Designing a minibinder for a phosphohistidine phosphatase

The surface this binder covers on the phosphohistidine phosphatase of Pseudoalteromonas luteoviolacea is built mostly from loops, with a few stretches of helix. It mixes aromatic rings and prolines with many polar side chains, notably aspartates, asparagines and serines.

Target sequence: MKTLRLVRHAKSSWKDSSLDDFDRPLKPKGIARAGKLAATLGPLPDTQIVTSPAKRAIDTAKILHRGFAPKNDLLRCDALYTFDPESLIDAIMQCDECFNDICIVAHNPAITAVVNLLGAPNLNNVVTCGYVELSLNAYSWEQATTKKMNYIRHLFLD

The starting design is a helical minibinder of 66 residues: MINDLTPEELRLLDKLGRLYKKYSRDPEVKYTAAEARAQALAQLVAEEGVGHKAEKMDELFHFYIQ

This is the structural model for those sequences.
């Protein structure tokens, strides 16, 4: 049994119009909400957090890492800096088989489209800092798009 | 708004996201995020003929594409 946890990064700021998209930071409200999500879900000692390298995603992932207190260090994955559902699915299918519990921090619209494709109950939008949990009853992550993937729950904090 | 998206609007949002990524990664012009967003919207409007939807598409970018 494998666990897939998908998190959309916390609320980011547009206040500094001089920044590249990669460098846009979290808002203070986003930081607070990521902390609340981590406290609600954690500890999760066996999860491997894998994040988009964009500042808003990696900073969300760092907050989750503190609260989940996992054994493994945070991993960056350049492929997760994508807005395309197909690219996100490919990244999920290519996850290392040695990880049985993976928490991915990434971006919309890819996350909303992917969770619905993988069995979520037709969610309208995965909000910033939204969390969706699924289980894969298979040996390989390559089977993520099969009927062996099942929705477990979602958590969207106020 | 997000609950009411037609298949055409979803297609336009997907294209807008791809155009935003293209401008964000332009090897010659170093667009800021705000400039890349503006360029992506302008190209979407020109290519799809959806000038009347420009404000809605930019609003949807704000909520949906990040």
């Amino acid at each position: 049994m494998k666990t897939l946890r998908l998190v959309r990064h916390a609320k980011s700021s547009w206040k500094d119009s001089s920044l590249d998209d990669f460098d846009r930071p979290l808002k203070p409200k986003g930081i607070a909400r990521a902390g609340k999500l981590a406290a609600t879900l954690g500890p999760l000692p066996d999860t491997q957090i894998v994040t988009s390298p964009a500042k808003r995603a990696i900073d969300t992932a760092k907050i989750l890492h503190r609260g989940f207190a996992p054994k493994n260090d945070l991993l960056r994955c350049d492929a997760l800096y994508t807005f395309d559902p197909e690219s996100l699915i490919d990244a999920i299918m290519q996850c290392d088989e040695c990880f049985n519990d993976i928490c991915i921090v990434a971006h919309n619209p890819a996350i909303t489209a992917v969770v619905n494709l993988l069995g979520a109950p037709n969610l309208n939008n995965v909000v910033t800092c939204g969390y969706v949990e699924l289980s894969l009853n298979a040996y390989s992550w390559e089977q993520a798009t099969t009927k062996k993937m099942n929705y477990i729950r979602h958590l969207f904090l106020d | 708004m997000i609950n009411d998206l037609t298949p055409e609007e979803l297609r336009l949002l997907d294209k807008l996201g791809r155009l935003y990524k293209k401008y964000s990664r332009d090897p010659e012009v170093k667009y800021t995020a705000a400039e890349a967003r503006a360029q992506a919207l302008a190209q979407l409007v020109a290519e799809e003929g959806v000038g009347h939807k420009a404000e809605k598409m930019d609003e949807l970018f704000h909520f949906y594409i990040q």

All structures and binding effects here come from computation rather than experiment. Each variant is made from the best design so far, called the parent, and mutations always refer to the binder.

1. The first variant combines L16F in helix 1 with E28N and K30H in the following loop. The starting design has no reliable placement on the target, so the old residues have no contacts to describe. The variant comes out ahead in the prediction and becomes the parent. H30 hydrogen bonds to target D20, while F16 and N28 make no lasting contact. A histidine donating to a carboxylate is a plausible anchor, though the gain belongs to the three mutations together.

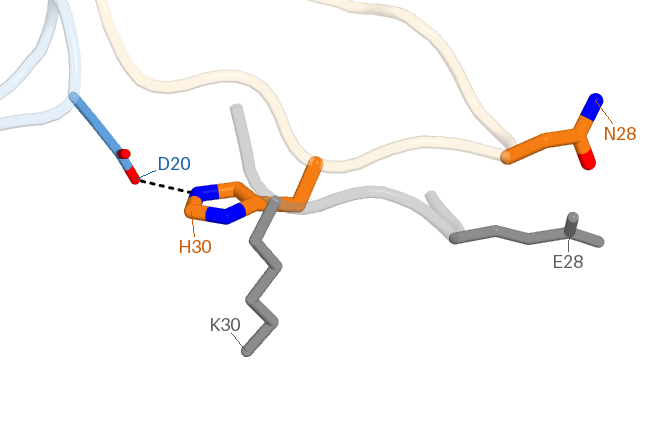
K30H and E28N with target D20, showing old side chains in gray, new ones in orange and the target in blue. The close-ups each come from a single predicted structure, whose polar contacts are dashed; the text goes by what most predictions agree on, which may be fewer bonds.

2. Y64H changes a helix 3 tyrosine that rests against target P109 and N125, with its backbone hydrogen bonded to target N108. The result is a poorer predicted binder. H64 keeps the backbone bond, still touches N125 and even hydrogen bonds to it, but no longer meets P109. The smaller, more polar ring probably covers the proline less well.

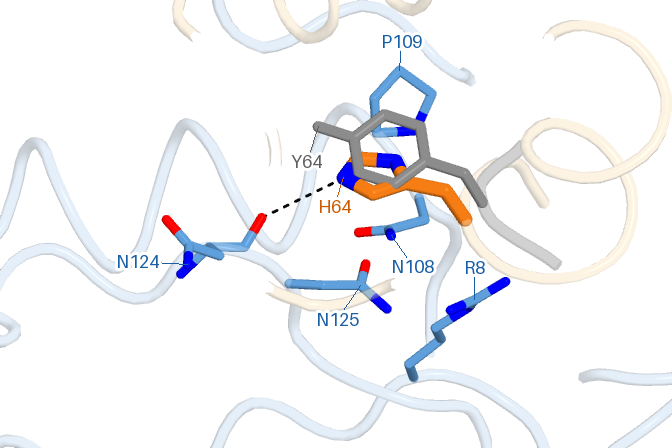
Y64H among target R8, N108, P109, N124 and N125.

3. R37A shortens a helix 2 arginine that lies against target W14. The modelled interface deteriorates sharply, and the binder no longer has a dependable position. Arginine can lay its long chain and flat, charged tip over a tryptophan ring, support that alanine presumably cannot supply.

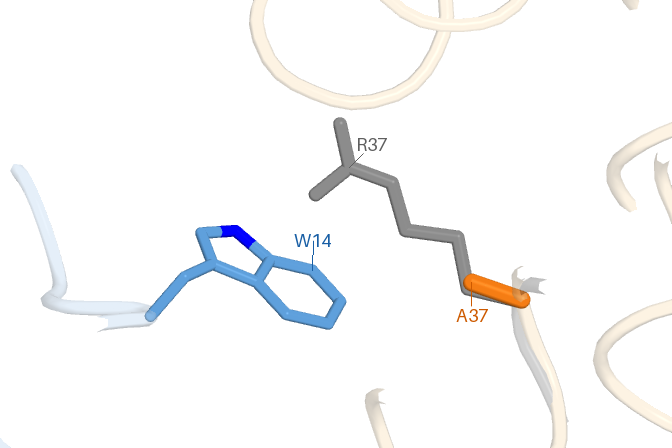
R37A beside target W14.

4. M1Q, Y20K and Q66W come together. In the parent, M1 has no stable contact, while Y20 in helix 1 touches target W14, D21 and F83 and hydrogen bonds to D21. The terminal Q66 hydrogen bonds to target R24 and R56, and through its backbone to target R8 and N108. This variant falls far behind in the prediction, with no trustworthy placement. Losing the aromatic ring at 20 or crowding the polar site around 66 could each be responsible.

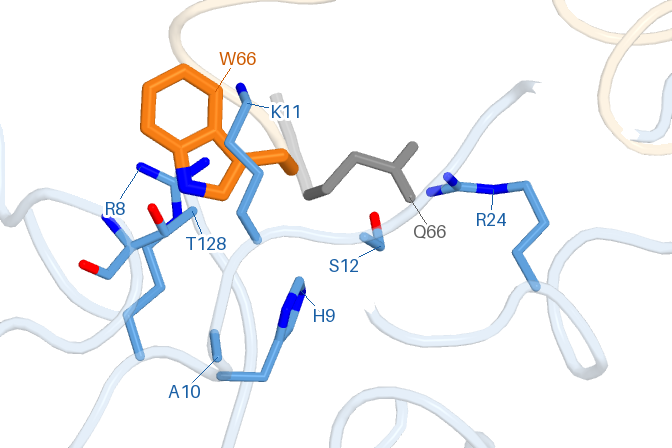
Q66W, laid onto the parent's pose, with target residues including R8, H9, R24 and T128.

5. D14Y replaces a helix 1 aspartate that has no consistent contact with the target. The modelled interface improves greatly, and this becomes the parent. Y14 settles against target P85, P109 and A113, a nonpolar patch that likely suits a broad ring much better than a small charged group. Elsewhere, binder I2 now meets target T112, L13 meets target P109, and N3 hydrogen bonds to the backbone of target N122. Binder Y20, A33 and A34 lose touch with target W14, R24 and S17, respectively.

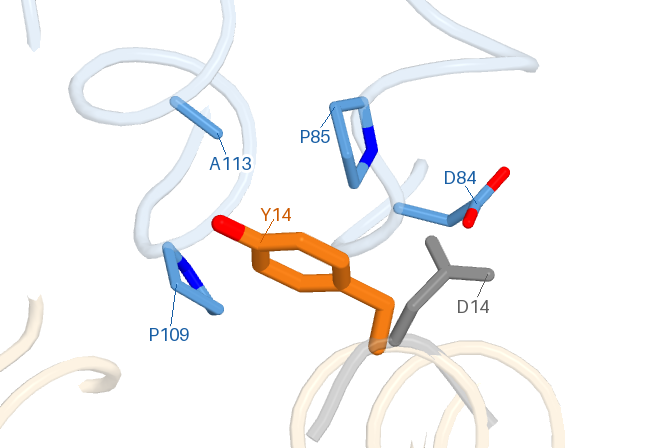
D14Y, with the old binder laid onto the new pose, near target D84, P85, P109 and A113.

6. R25L swaps a helix 1 arginine that leans on target F22 and Y81. Predicted binding is about the same, so the parent stays. Leucine touches both rings too, suggesting that the arginine's hydrocarbon stretch matters more here than its charge.

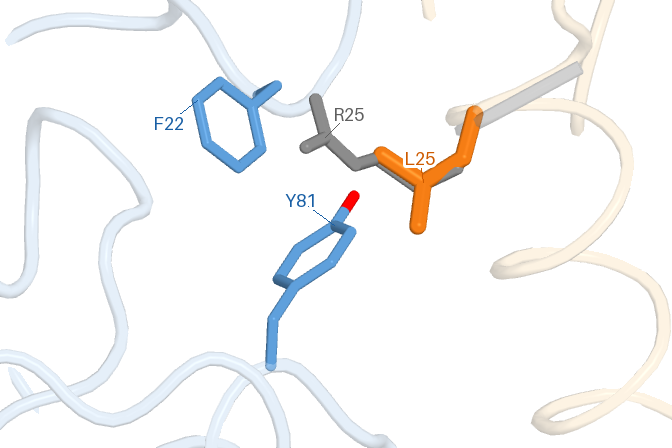
R25L next to target F22 and Y81.

7. M1E at the N-terminus joins L13F and S24Q in helix 1. The old residues touch target N124, P109 and Y81, respectively. The combination is a much poorer predicted binder. E1 and F13 keep the same partners, but Q24 leaves Y81 for target D20 and D21, hydrogen bonding to the D21 backbone. Binder I2 loses target T112, and N3 gives up part of its hold on target N124 while gaining a bond to the backbone of target L123. The bulkier helix residues may shift the binder, but no single mutation can be blamed.

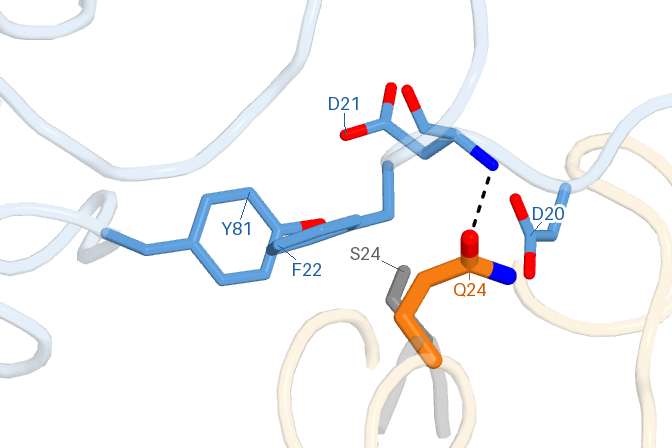
S24Q with target D20, D21, F22 and Y81.

8. The next variant carries N3Q, A33P and F61H. Binder N3 hydrogen bonds to target N122 and N124. A33 in helix 2 touches target W14 and D21 and shares a backbone hydrogen bond with target L19, and F61 in helix 3 sits against target F83 and P109. The variant comes out behind in the prediction. Q3 holds only N124, H61 loses P109, and P33 adds contact with target D20 but loses the L19 bond, as might be expected of a residue with no backbone NH. Binder L13, H30 and F63 also lose packing, so the cost may be shared.

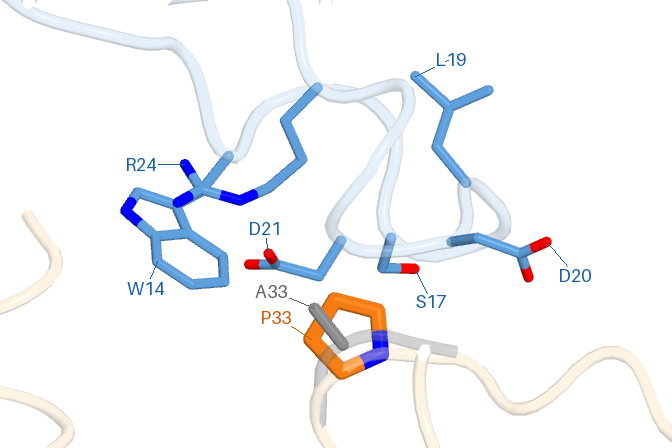
A33P amid target W14, S17, L19, D20, D21 and R24.

9. Y14L puts leucine in place of the tyrosine covering target P85, P109 and A113. The modelled interface deteriorates badly. L14 reaches both prolines but not A113. The binder's N-terminus also rearranges: I2 moves onto A113, and N3 loses its backbone-mediated bonds with target N122 and N124. Being hydrophobic is apparently not enough at 14, where the reach and flat face of tyrosine seem to count.

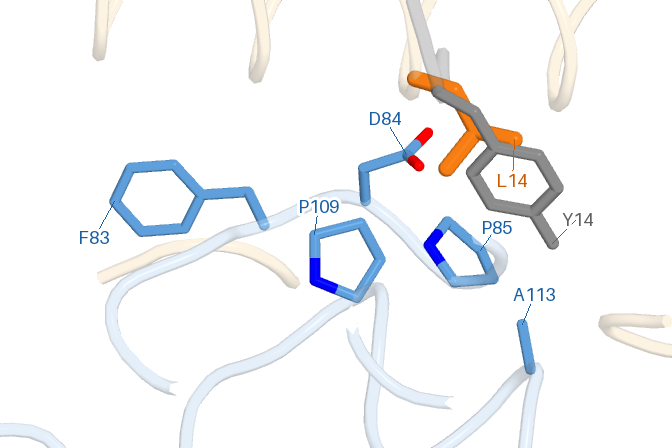
Y14L with target F83, D84, P85, P109 and A113.

10. Y31N alters a loop tyrosine that only grazes target D20. The prediction hardly moves, and the parent is kept. N31 is just as peripheral, so this position probably contributes little.

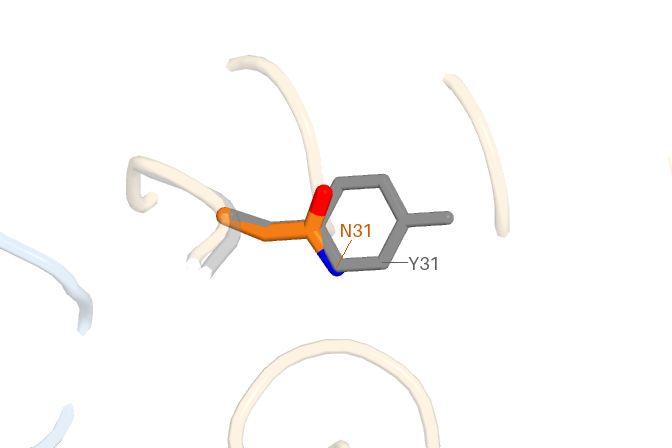
Y31N, with no target residue near enough to be drawn.

11. Y64F removes the hydroxyl from a tyrosine that, in the current parent, lies against target N108, P109 and N125. It also hydrogen bonds to the backbone of target N124 and, through its own backbone, to target R8. The variant comes out level in the prediction and is not carried forward. F64 retains R8, N108 and P109 but drops N124 and N125, while binder I2 picks up contact with N124. Alongside Y64H on the earlier parent, this suggests that a ring covering P109 matters more than the hydroxyl.

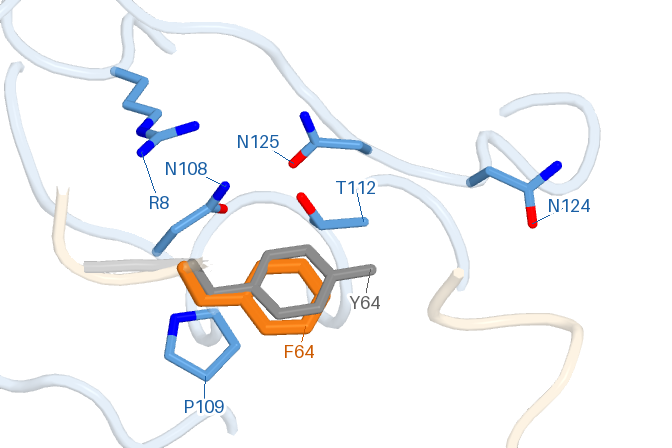
Y64F among target R8, N108, P109, T112, N124 and N125.

12. N3Y, Y20I and T32Y change three separate contact points. N3 bonds to target N122 and N124, Y20 bonds to target D21 and rests on target F83, and the loop residue T32 touches target S18. This is a far poorer predicted binder, with no convincing position on the target. Losing the ring and hydroxyl of Y20 is one possible cause, and fitting in two bulky new tyrosines is another.

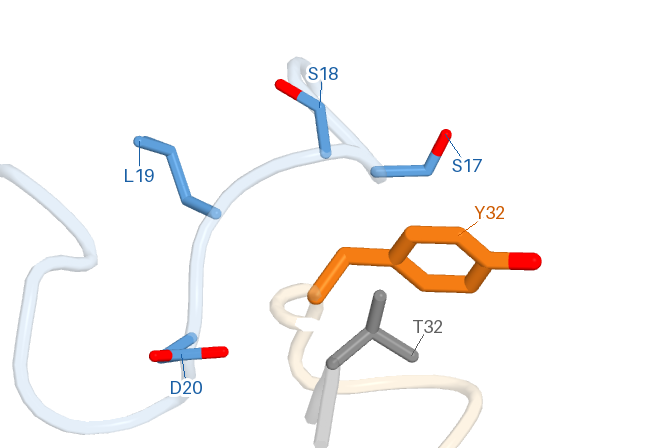
T32Y beside target S17, S18, L19 and D20.

13. Y14A, Y20D and Y31I replace three tyrosines: the one on target P85, P109 and A113, the one on target D21 and F83, and the one brushing target D20. The variant lands far behind in the prediction and cannot be placed with confidence. Alanine is probably too small for the proline patch, and an aspartate at 20 may repel target D21, though these effects cannot be separated.

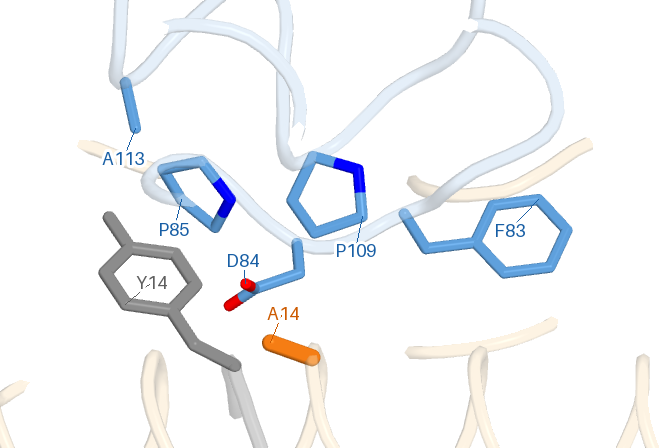
Y14A with target F83, D84, P85, P109 and A113.

14. Y31R and T32N in the loop accompany H62M in helix 3. The old residues skim target D20, touch target S18 and lie on target W14, respectively. The modelled interface is neither better nor worse overall, and the parent stands. Each new residue keeps its predecessor's partner, and N32 adds a hydrogen bond to the backbone of target S17. That gain may be offset elsewhere, as binder A33 leaves target W14, and I65 and Q66 lose hydrogen bonds to target R24 and W14.

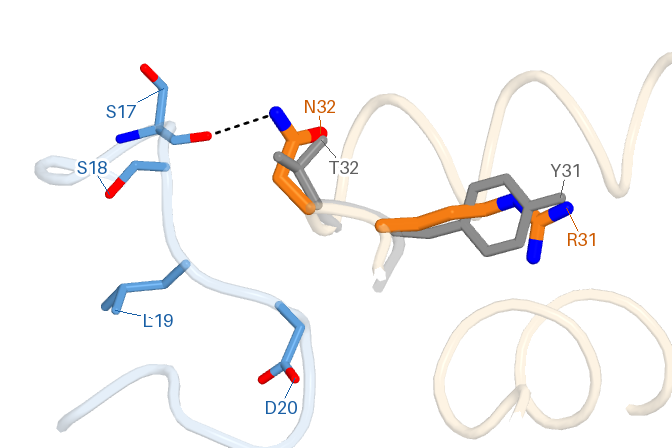
T32N and Y31R near target S17, S18, L19 and D20.

15. I2A and N3D near the N-terminus are combined with F63I in helix 3. In the parent, I2 touches target T112, N3 bonds to target N122 and N124, and F63 rests on target N125. Predicted binding is much poorer. A2 and D3 have no persistent contacts, and I63 makes only a backbone hydrogen bond to target R8. Binder M1, K21 and R25 lose packing while A33, R37 and F61 gain some, which hints that the whole binder shifts as its N-terminus lets go.

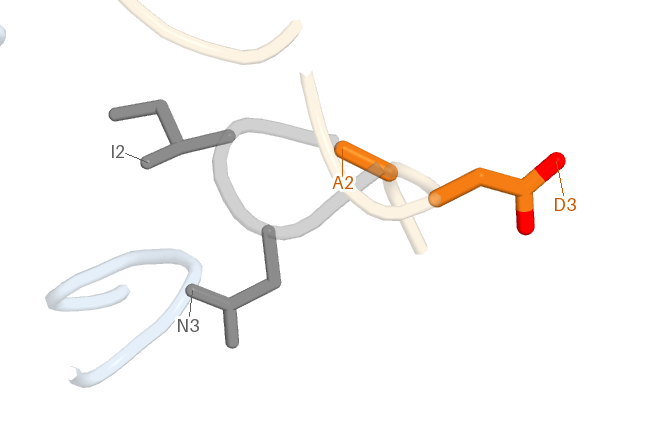
N3D and I2A, with the old binder laid onto the new pose and no target residue close enough to draw.

16. N3T changes only the asparagine that hydrogen bonds to target N124 and the backbone of target N122. The variant roughly ties with the parent in the prediction and does not replace it. T3 touches both residues and keeps a hydrogen bond to N124, although binder Y14 loses contact with target P109. Another small polar side chain seems able to do the job.

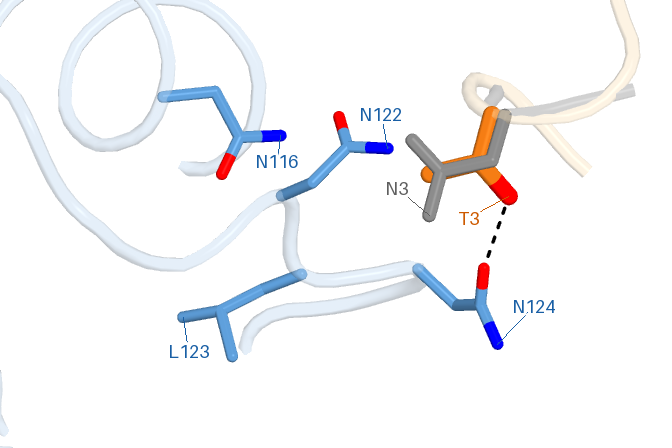
N3T with target N116, N122, L123 and N124.

The best design overall is variant 5, carrying D14Y, L16F, E28N and K30H. It is a far better predicted binder than the start, and its interface is modelled with confidence.

Final sequence: MINDLTPEELRLLYKFGRLYKKYSRDPNVHYTAAEARAQALAQLVAEEGVGHKAEKMDELFHFYIQ

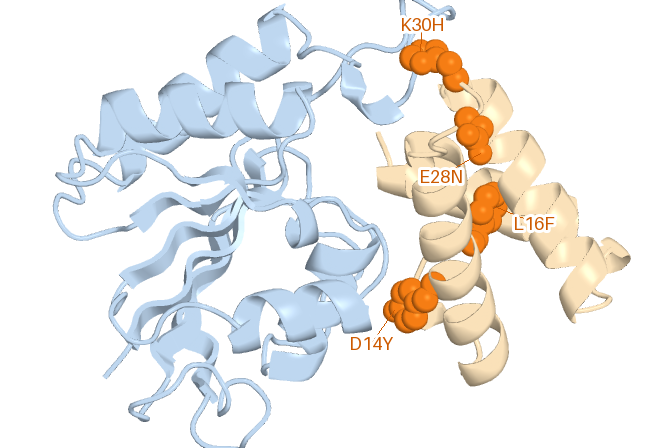
The whole final complex, with the target in pale blue, the binder in pale orange and the side chains that differ from the start as orange spheres.

Against this target, the predictions favor aromatic rings over the prolines. The clearest case is tyrosine at binder position 14, spanning target P85, P109 and A113, where aspartate and leucine both do far worse. Binder position 64 accepts tyrosine or phenylalanine against P109, while histidine does less well. The long arginine at 37 is also worth keeping: alanine there is very costly in the earlier parent, although R37 has no steady contact in the final model.

The evidence is less direct for positions changed only in groups. The favored design has H30 bonding to target D20, Y20 bridging target D21 and F83, F61 on target F83 and P109, I2 on target T112, and a backbone bond from A33 to target L19. Every variant that replaces Y20 loses its reliable placement, though always with other mutations present. Combinations that disturb these contacts are best avoided.

There is more freedom elsewhere. Binder position 3 takes a small hydrogen bonding residue, asparagine or threonine, beside target N124. Position 25 takes arginine or leucine against target F22 and Y81, and positions 31, 32 and 62 tolerate some change, though without a predicted gain.